Interviewer: What is the target, and where does the binder sit?

Designer: It is a DUF1488 domain-containing protein from Roseovarius. The binder, a nanobody, is modelled against a helical face, a neighbouring strand and adjoining loops. All structures and outcomes here are computed, and none is confirmed by experiment.

Interviewer: The target sequence is: MIIRQFRFDDLRFSSDAEEHRAIAILTTDISTLCLMTSAKLQSDVPPASLAEALAEDALRQIRRMPEYRRQADAVQVAEDAPKEFQRAS

The starting nanobody, numbered sequentially rather than by an antibody scheme, is: QLQLVESGGGLVQAGGSMRLSCAASGSISSYFMGWHRQAPGKQRELVAAILGGLIIFDDSVKGRFTISRDNTKNTVYLQMNSLKVEDTAVYYCARKSFGSYGGDSYWGQGTQVTVSS

Computed backbone of the complex, before any changes:
């Protein structure tokens, strides 16, 4: 699997759960994936740290799929992928 | 066991430029590679991260810093321009692991960057 685009949509914070959530939308060489991502971080966390945590959660979910669990390079990001980590809401 | 070695740190005047390098003893192509920094008395914070063409910057460094990598040399670079006294810190290179591929995150020993006014 090669990820060509990576973006977040519908970013929300839940004060009860103390967690951020977003829909990760990944364009790949195989298909488009939509994943609910989350990060348990303070409401005032720096946006860059939040973006990294949500991206890591999305990749963690994909790499735990049976097809990809056993190979470090089974899921790759294209070197020329667009730089789109943020959707302001 | 992966080893990460930072280089390029030192003393620079405010407004100056500096380039940090991080050489890895193994492949970095499938991982988030990142630069973090820790100022005295503060927590370590993310500065920049890269995975393929995906790049993340902390807001405090956007427009001043750039990050790149050379997969053939297993090396990540941080180009720092328009340096401020607030950029003074120990800078750490990291390779992040996402669990299922069998590893913890790896950290270098750090390189000191000191920005004088």
């Amino acid at each position: 699997m090669i990820i060509r685009q990576f973006r977040f949509d519908d970013l929300r914070f839940s004060s009860d759960a103390e967690e951020h959530r977003a829909i990760a939308i990944l364009t790949t060489d195989i298909s488009t994936l939509c994943l609910m991502t989350s990060a348990k971080l303070q409401s005032d966390v720096p946006p860059a740290s939040l973006a990294e945590a949500l991206a890591e959660d999305a990749l963690r979910q994909i790499r735990r799929m049976p097809e990809y669990r056993r190979q470090a390079d089974a899921v790759q990001v294209a070197e020329d992928a667009p730089k789109e980590f943020q959707r302001a809401s | 066991q992966l080893q990460l070695v930072e280089s390029g740190g030192g003393l620079v005047q405010a407004g100056g430029s500096m380039r940090l390098s991080c050489a890895a003893s193994g492949s970095i192509s499938s991982y988030f590679m990142g630069w973090h920094r820790q100022a005295p008395g503060k927590q370590r914070e993310l500065v920049a991260a890269i995975l393929g063409g995906l790049i993340i910057f902390d807001d405090s460094v956007k427009g001043r810093f750039t990050i790149s990598r050379d997969n053939t040399k297993n090396t990540v670079y941080l180009q720092m321009n328009s340096l401020k006294v607030e950029d003074t810190a120990v800078y750490y290179c990291a390779r992040k692991s996402f669990g299922s591929y069998g590893g913890d995150s790896y950290w270098g020993q750090g390189t000191q960057v000191t920005v004088s006014s």

What does S30D do in the binder's CDR1?

Designer: It is predicted to impair binding severely. S30 hydrogen-bonds through its backbone to target R63, and the mutant has no reliable pose. Aspartate keeps that backbone, so its charge may be responsible, perhaps repelling nearby target D73.

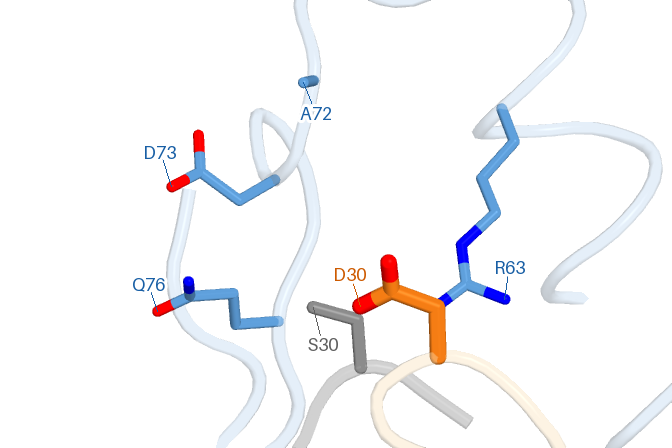
S30D is shown with the old side chain gray, the new one orange and target R63, D73 and Q76 blue. Dashes in these pictures mark polar contacts in a single prediction; the text goes by what most predictions agree on, which may be fewer bonds.

Interviewer: And G52K/L54Y in CDR2?

Designer: Predicted affinity decreases sharply. G52 grazes target V77, A78 and E79, while L54 rests against target F6, V77 and F85. Either larger side chain could crowd the interface, which the model no longer settles on.

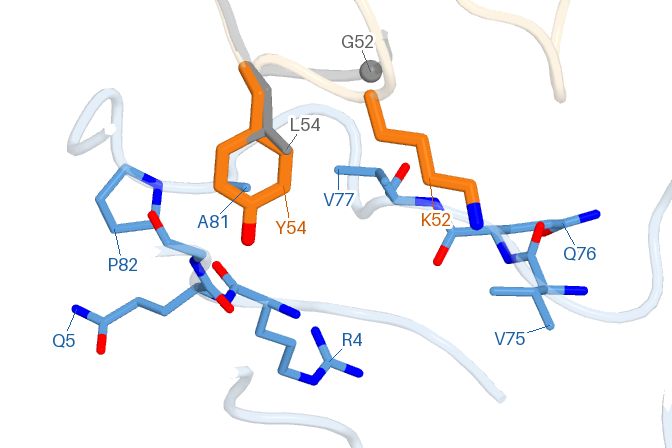
G52K/L54Y is overlaid on the earlier pose beside target F6, V77 and A81.

Interviewer: What about G52Y alone?

Designer: This is a far poorer predicted binder, with no convincing placement. Glycine has no side chain, which probably lets CDR2 approach the target strand around V77 more closely than a ring allows.

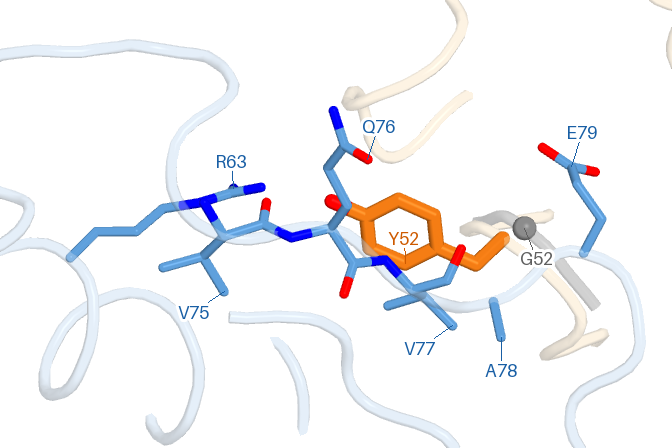
G52Y is overlaid on the earlier pose beside target V77, A78 and E79.

Interviewer: How does S30D/Y101F fare?

Designer: It is computed to be strongly unfavorable. In CDR3, Y101 lies against target R63 and R69 and hydrogen-bonds to the backbone of target Q71. Phenylalanine lacks the hydroxyl, but S30D alone already unsettles the complex, so Y101F cannot be judged.

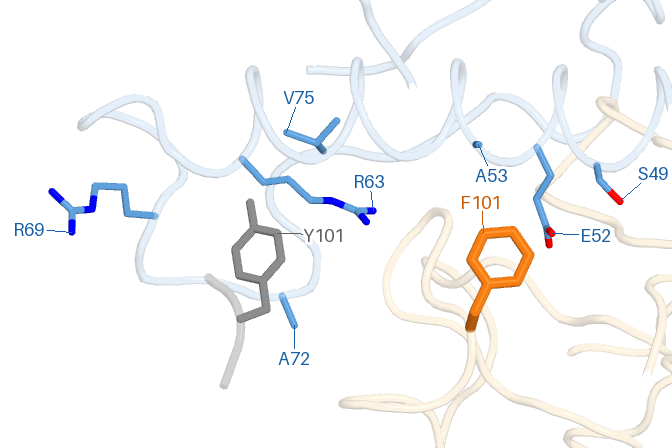
Y101F is overlaid on the earlier pose with target R63, R69 and A72.

Interviewer: And F98S in CDR3?

Designer: The modelled interaction gets stronger. F98 lies across target E56, L59 and R60, whereas S98 makes a backbone hydrogen bond to target R63. A small polar residue may let the loop settle against this charged helix. Binder L54 loses its packing with target V77, as does Y101 with R63, yet this becomes the best design so far, and F98S is carried forward.

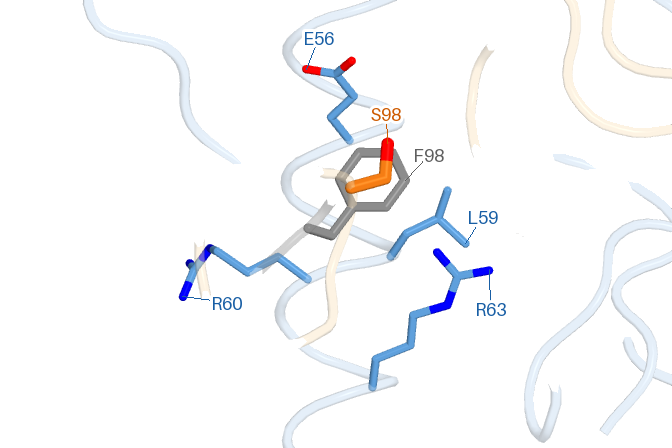
F98S is shown with target E56, L59, R60 and R63.

Interviewer: What does adding G53A/S100T do?

Designer: Predicted affinity hardly moves, so neither is kept. A53 retains glycine's backbone bond to target A78 and adds contact with A81. Position 100 trades a light touch on target R64 for packing against R63. Losses may offset this: binder I55 leaves target K83, I56 leaves target F85, and binder R69 loses its salt bridge to target E79.

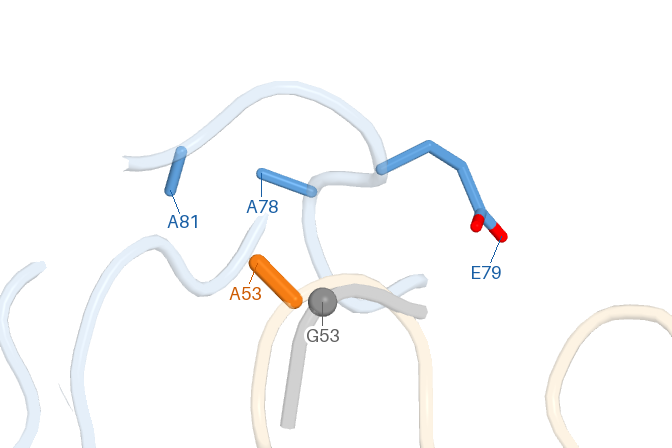
G53A is shown with target A78, E79 and A81.

Interviewer: And K96N/G99A?

Designer: The pair is predicted to impair binding greatly, leaving no dependable pose. K96 forms a salt bridge with target E52 and leans on E56, while G99 skims the target helix from L59 to R64. Either the lost charge or the added methyl could be responsible.

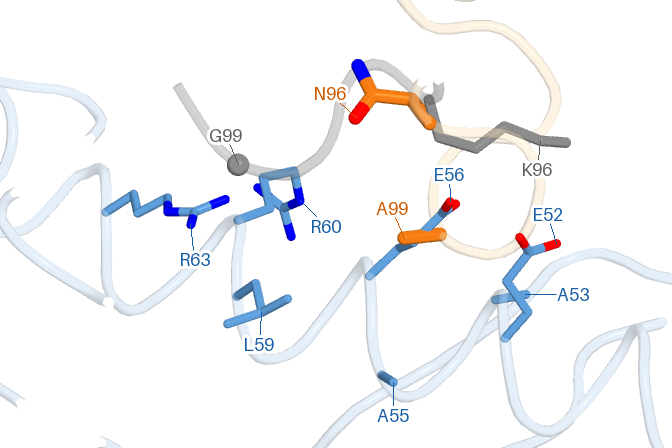
K96N/G99A is overlaid on the earlier pose with target E52, E56, L59 and R60.

Interviewer: What happens with F32H/G53K?

Designer: The modelled interaction gets much weaker, and the docking becomes uncertain. F32 in CDR1 covers target A55, E56 and L59, and G53 bonds to the backbone of target A78. Histidine may be too polar for that helical patch, though lysine's share is unresolved.

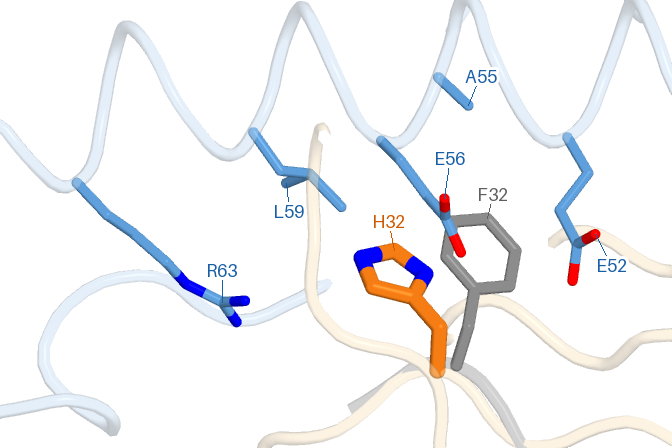
F32H is overlaid on the earlier pose with target A55, E56 and L59.

Interviewer: And A49Y in CDR2?

Designer: It is computed to be highly unfavorable. A49 only brushes target E52, and with tyrosine no clear complex emerges. There is probably too little room for a ring.

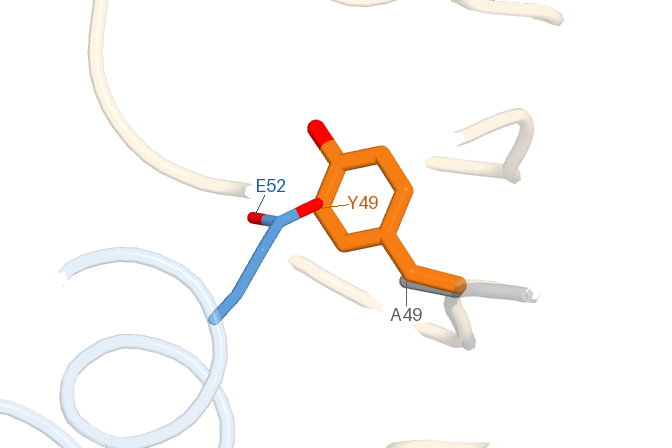
A49Y is overlaid on the earlier pose beside target E52.

Interviewer: How about Y101N?

Designer: Predicted binding is about the same, and it is not kept. In the best design so far, Y101 merely grazes target R69, which may explain why asparagine can do without a steady partner. Binder S30 gains contact with target D73, while S98 loses its bond to target R63.

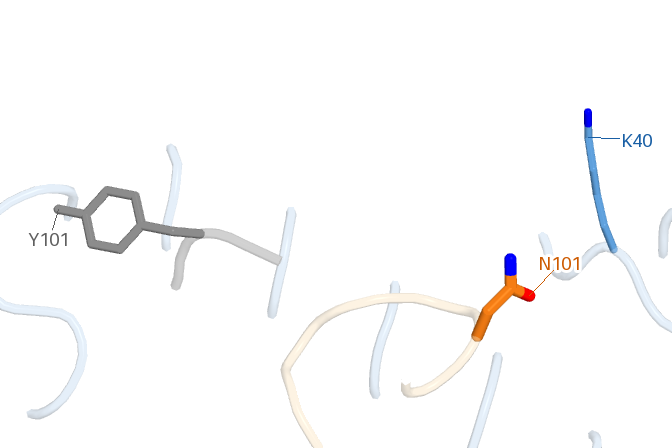
Y101N is shown with target K40, the old binder overlaid on the new pose.

Interviewer: And S100N?

Designer: It is computed to be roughly neutral, so serine stays. Asparagine sits more fully against target R64, but binder S98 loses its backbone bond to target R63, possibly cancelling the gain.

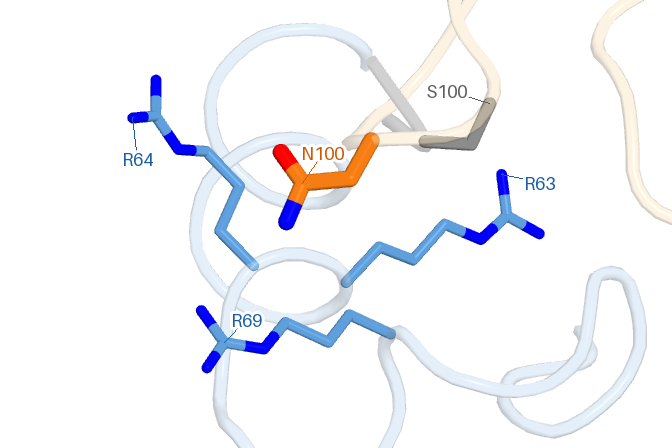
S100N is shown with target R63, R64 and R69.

Interviewer: What does L51E/G99L do?

Designer: Predicted affinity decreases steeply, and no trustworthy pose remains. L51E puts a charge where leucine meets hydrophobic target V77, and G99L adds bulk where glycine skims the target helix. Either could explain the result.

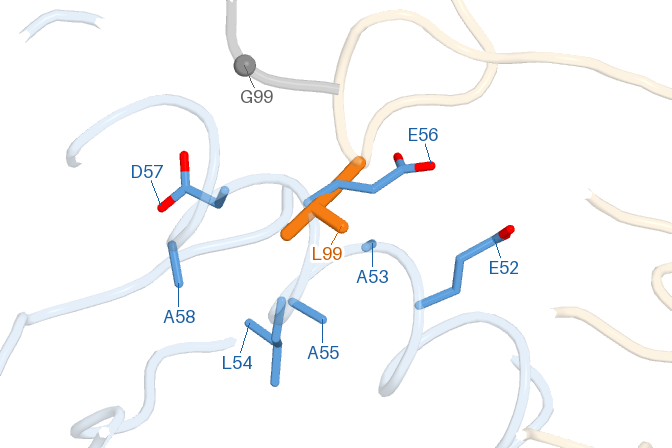
G99L is overlaid on the earlier pose with target E52, A55 and E56.

Interviewer: And G53M?

Designer: The modelled interaction is essentially unchanged, so glycine stays. Methionine preserves the backbone bond to target A78 and lies against target R4 and A78. Binder L54 regains target V77, while I55 loses target K83. The position evidently has room for a longer side chain.

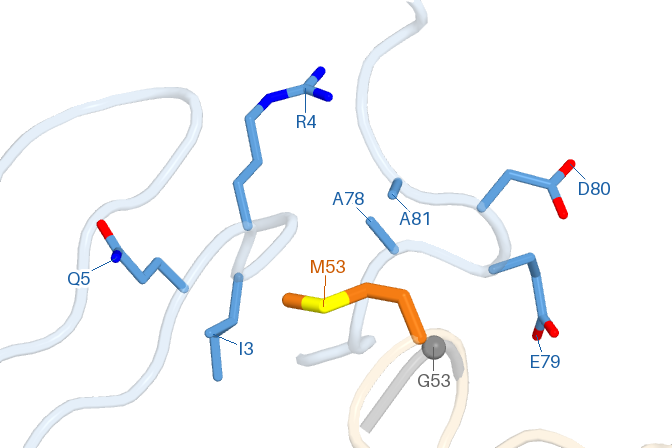
G53M is shown with target R4, A78 and E79.

Interviewer: How does G52F/G99D fare?

Designer: It is a much poorer predicted binder and cannot be placed reliably. Both glycines lightly touch the target, G52 at the strand and G99 at the helix. G52F resembles G52Y, suggesting crowding again, but aspartate may contribute too.

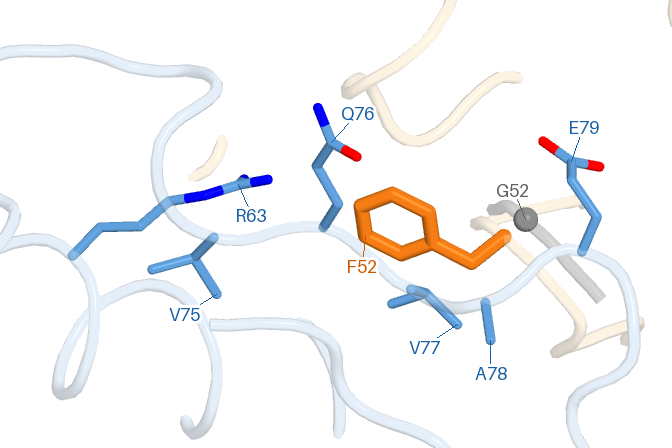
G52F is overlaid on the earlier pose beside target V77, A78 and E79.

Interviewer: What about F32Y?

Designer: This replacement is predicted to impair binding drastically. Phenylalanine fits against target A55, E56 and L59, and one added hydroxyl leaves the pose in doubt. The spot may reject polar groups, which would also fit the mutant containing F32H.

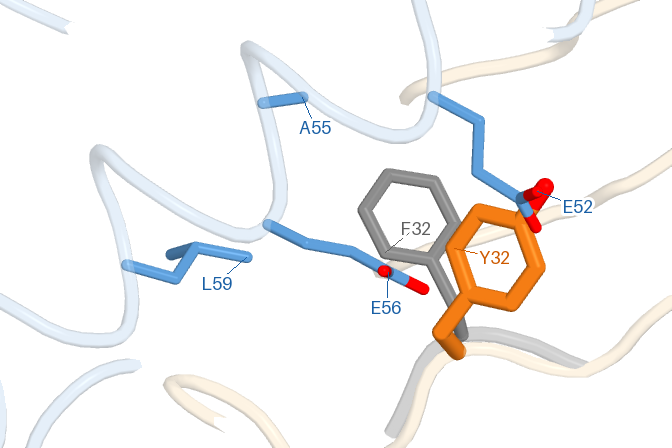
F32Y is overlaid on the earlier pose with target A55, E56 and L59.

Interviewer: And I55E/Y101E?

Designer: Predicted affinity increases, and both replacements are kept. E55 in CDR2 retains isoleucine's packing against target K83 and adds a backbone-to-backbone hydrogen bond with it. E101 lightly touches target R69, as tyrosine does, and also R70. Both acids may suit these positive neighbours, though neither can be credited alone. Elsewhere, binder S30 gains contact with target D73 and a hydrogen bond to Q76, K96 gains packing against target E52, and I56 loses target A51.

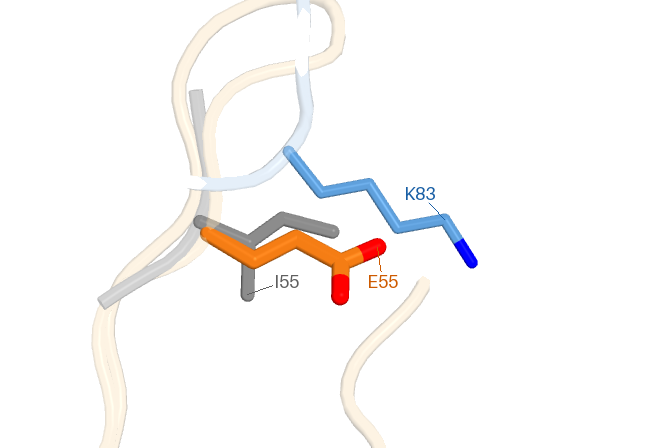
I55E is shown with target K83.

Interviewer: Which design is best overall?

Designer: F98S/I55E/Y101E, a far better predicted binder than the start, with a confidently modelled interface. Its sequence is: QLQLVESGGGLVQAGGSMRLSCAASGSISSYFMGWHRQAPGKQRELVAAILGGLEIFDDSVKGRFTISRDNTKNTVYLQMNSLKVEDTAVYYCARKSSGSEGGDSYWGQGTQVTVSS

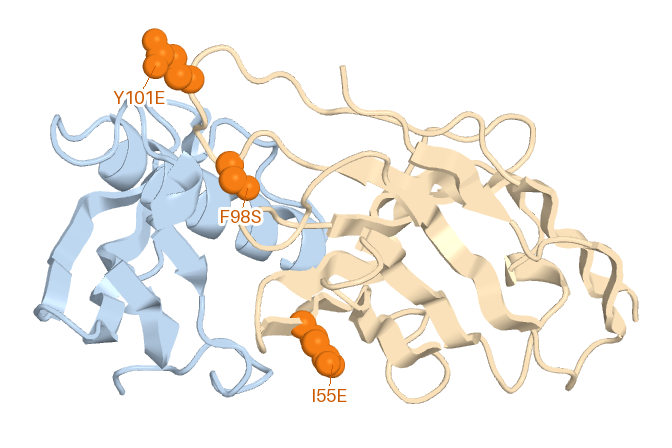
The whole complex is shown with the target pale blue, the binder pale orange and the side chains of E55, S98 and E101 as orange spheres.

Interviewer: So what does this target want from a binder?

Designer: The predictions favor a hydrophobic centre: binder F32 on target A55, E56 and L59; L46 and I56 on target A48 and E52; L51 on target V77; and L54 and I56 on target F85.

Around it, they favor polar contacts. Binder S30 bonds to target R63, D73 and Q76, and a small S98 to target E56 and R63. The backbones of binder G53 and E55 pair with target A78 and K83, while framework R69 and N71 hold target E79. Charges appear best matched with binder K96 near target E52, and glutamates at 55 and 101 near the target's lysine and arginines.

They disfavor aspartate at binder position 30 and tyrosine at 32, 49 or 52. Replacing G99 also looks risky, although it only changes alongside other residues. Positions 53, 100 and 101 are more forgiving, but A49 and G52 suggest that a residue making little contact may still need to stay small.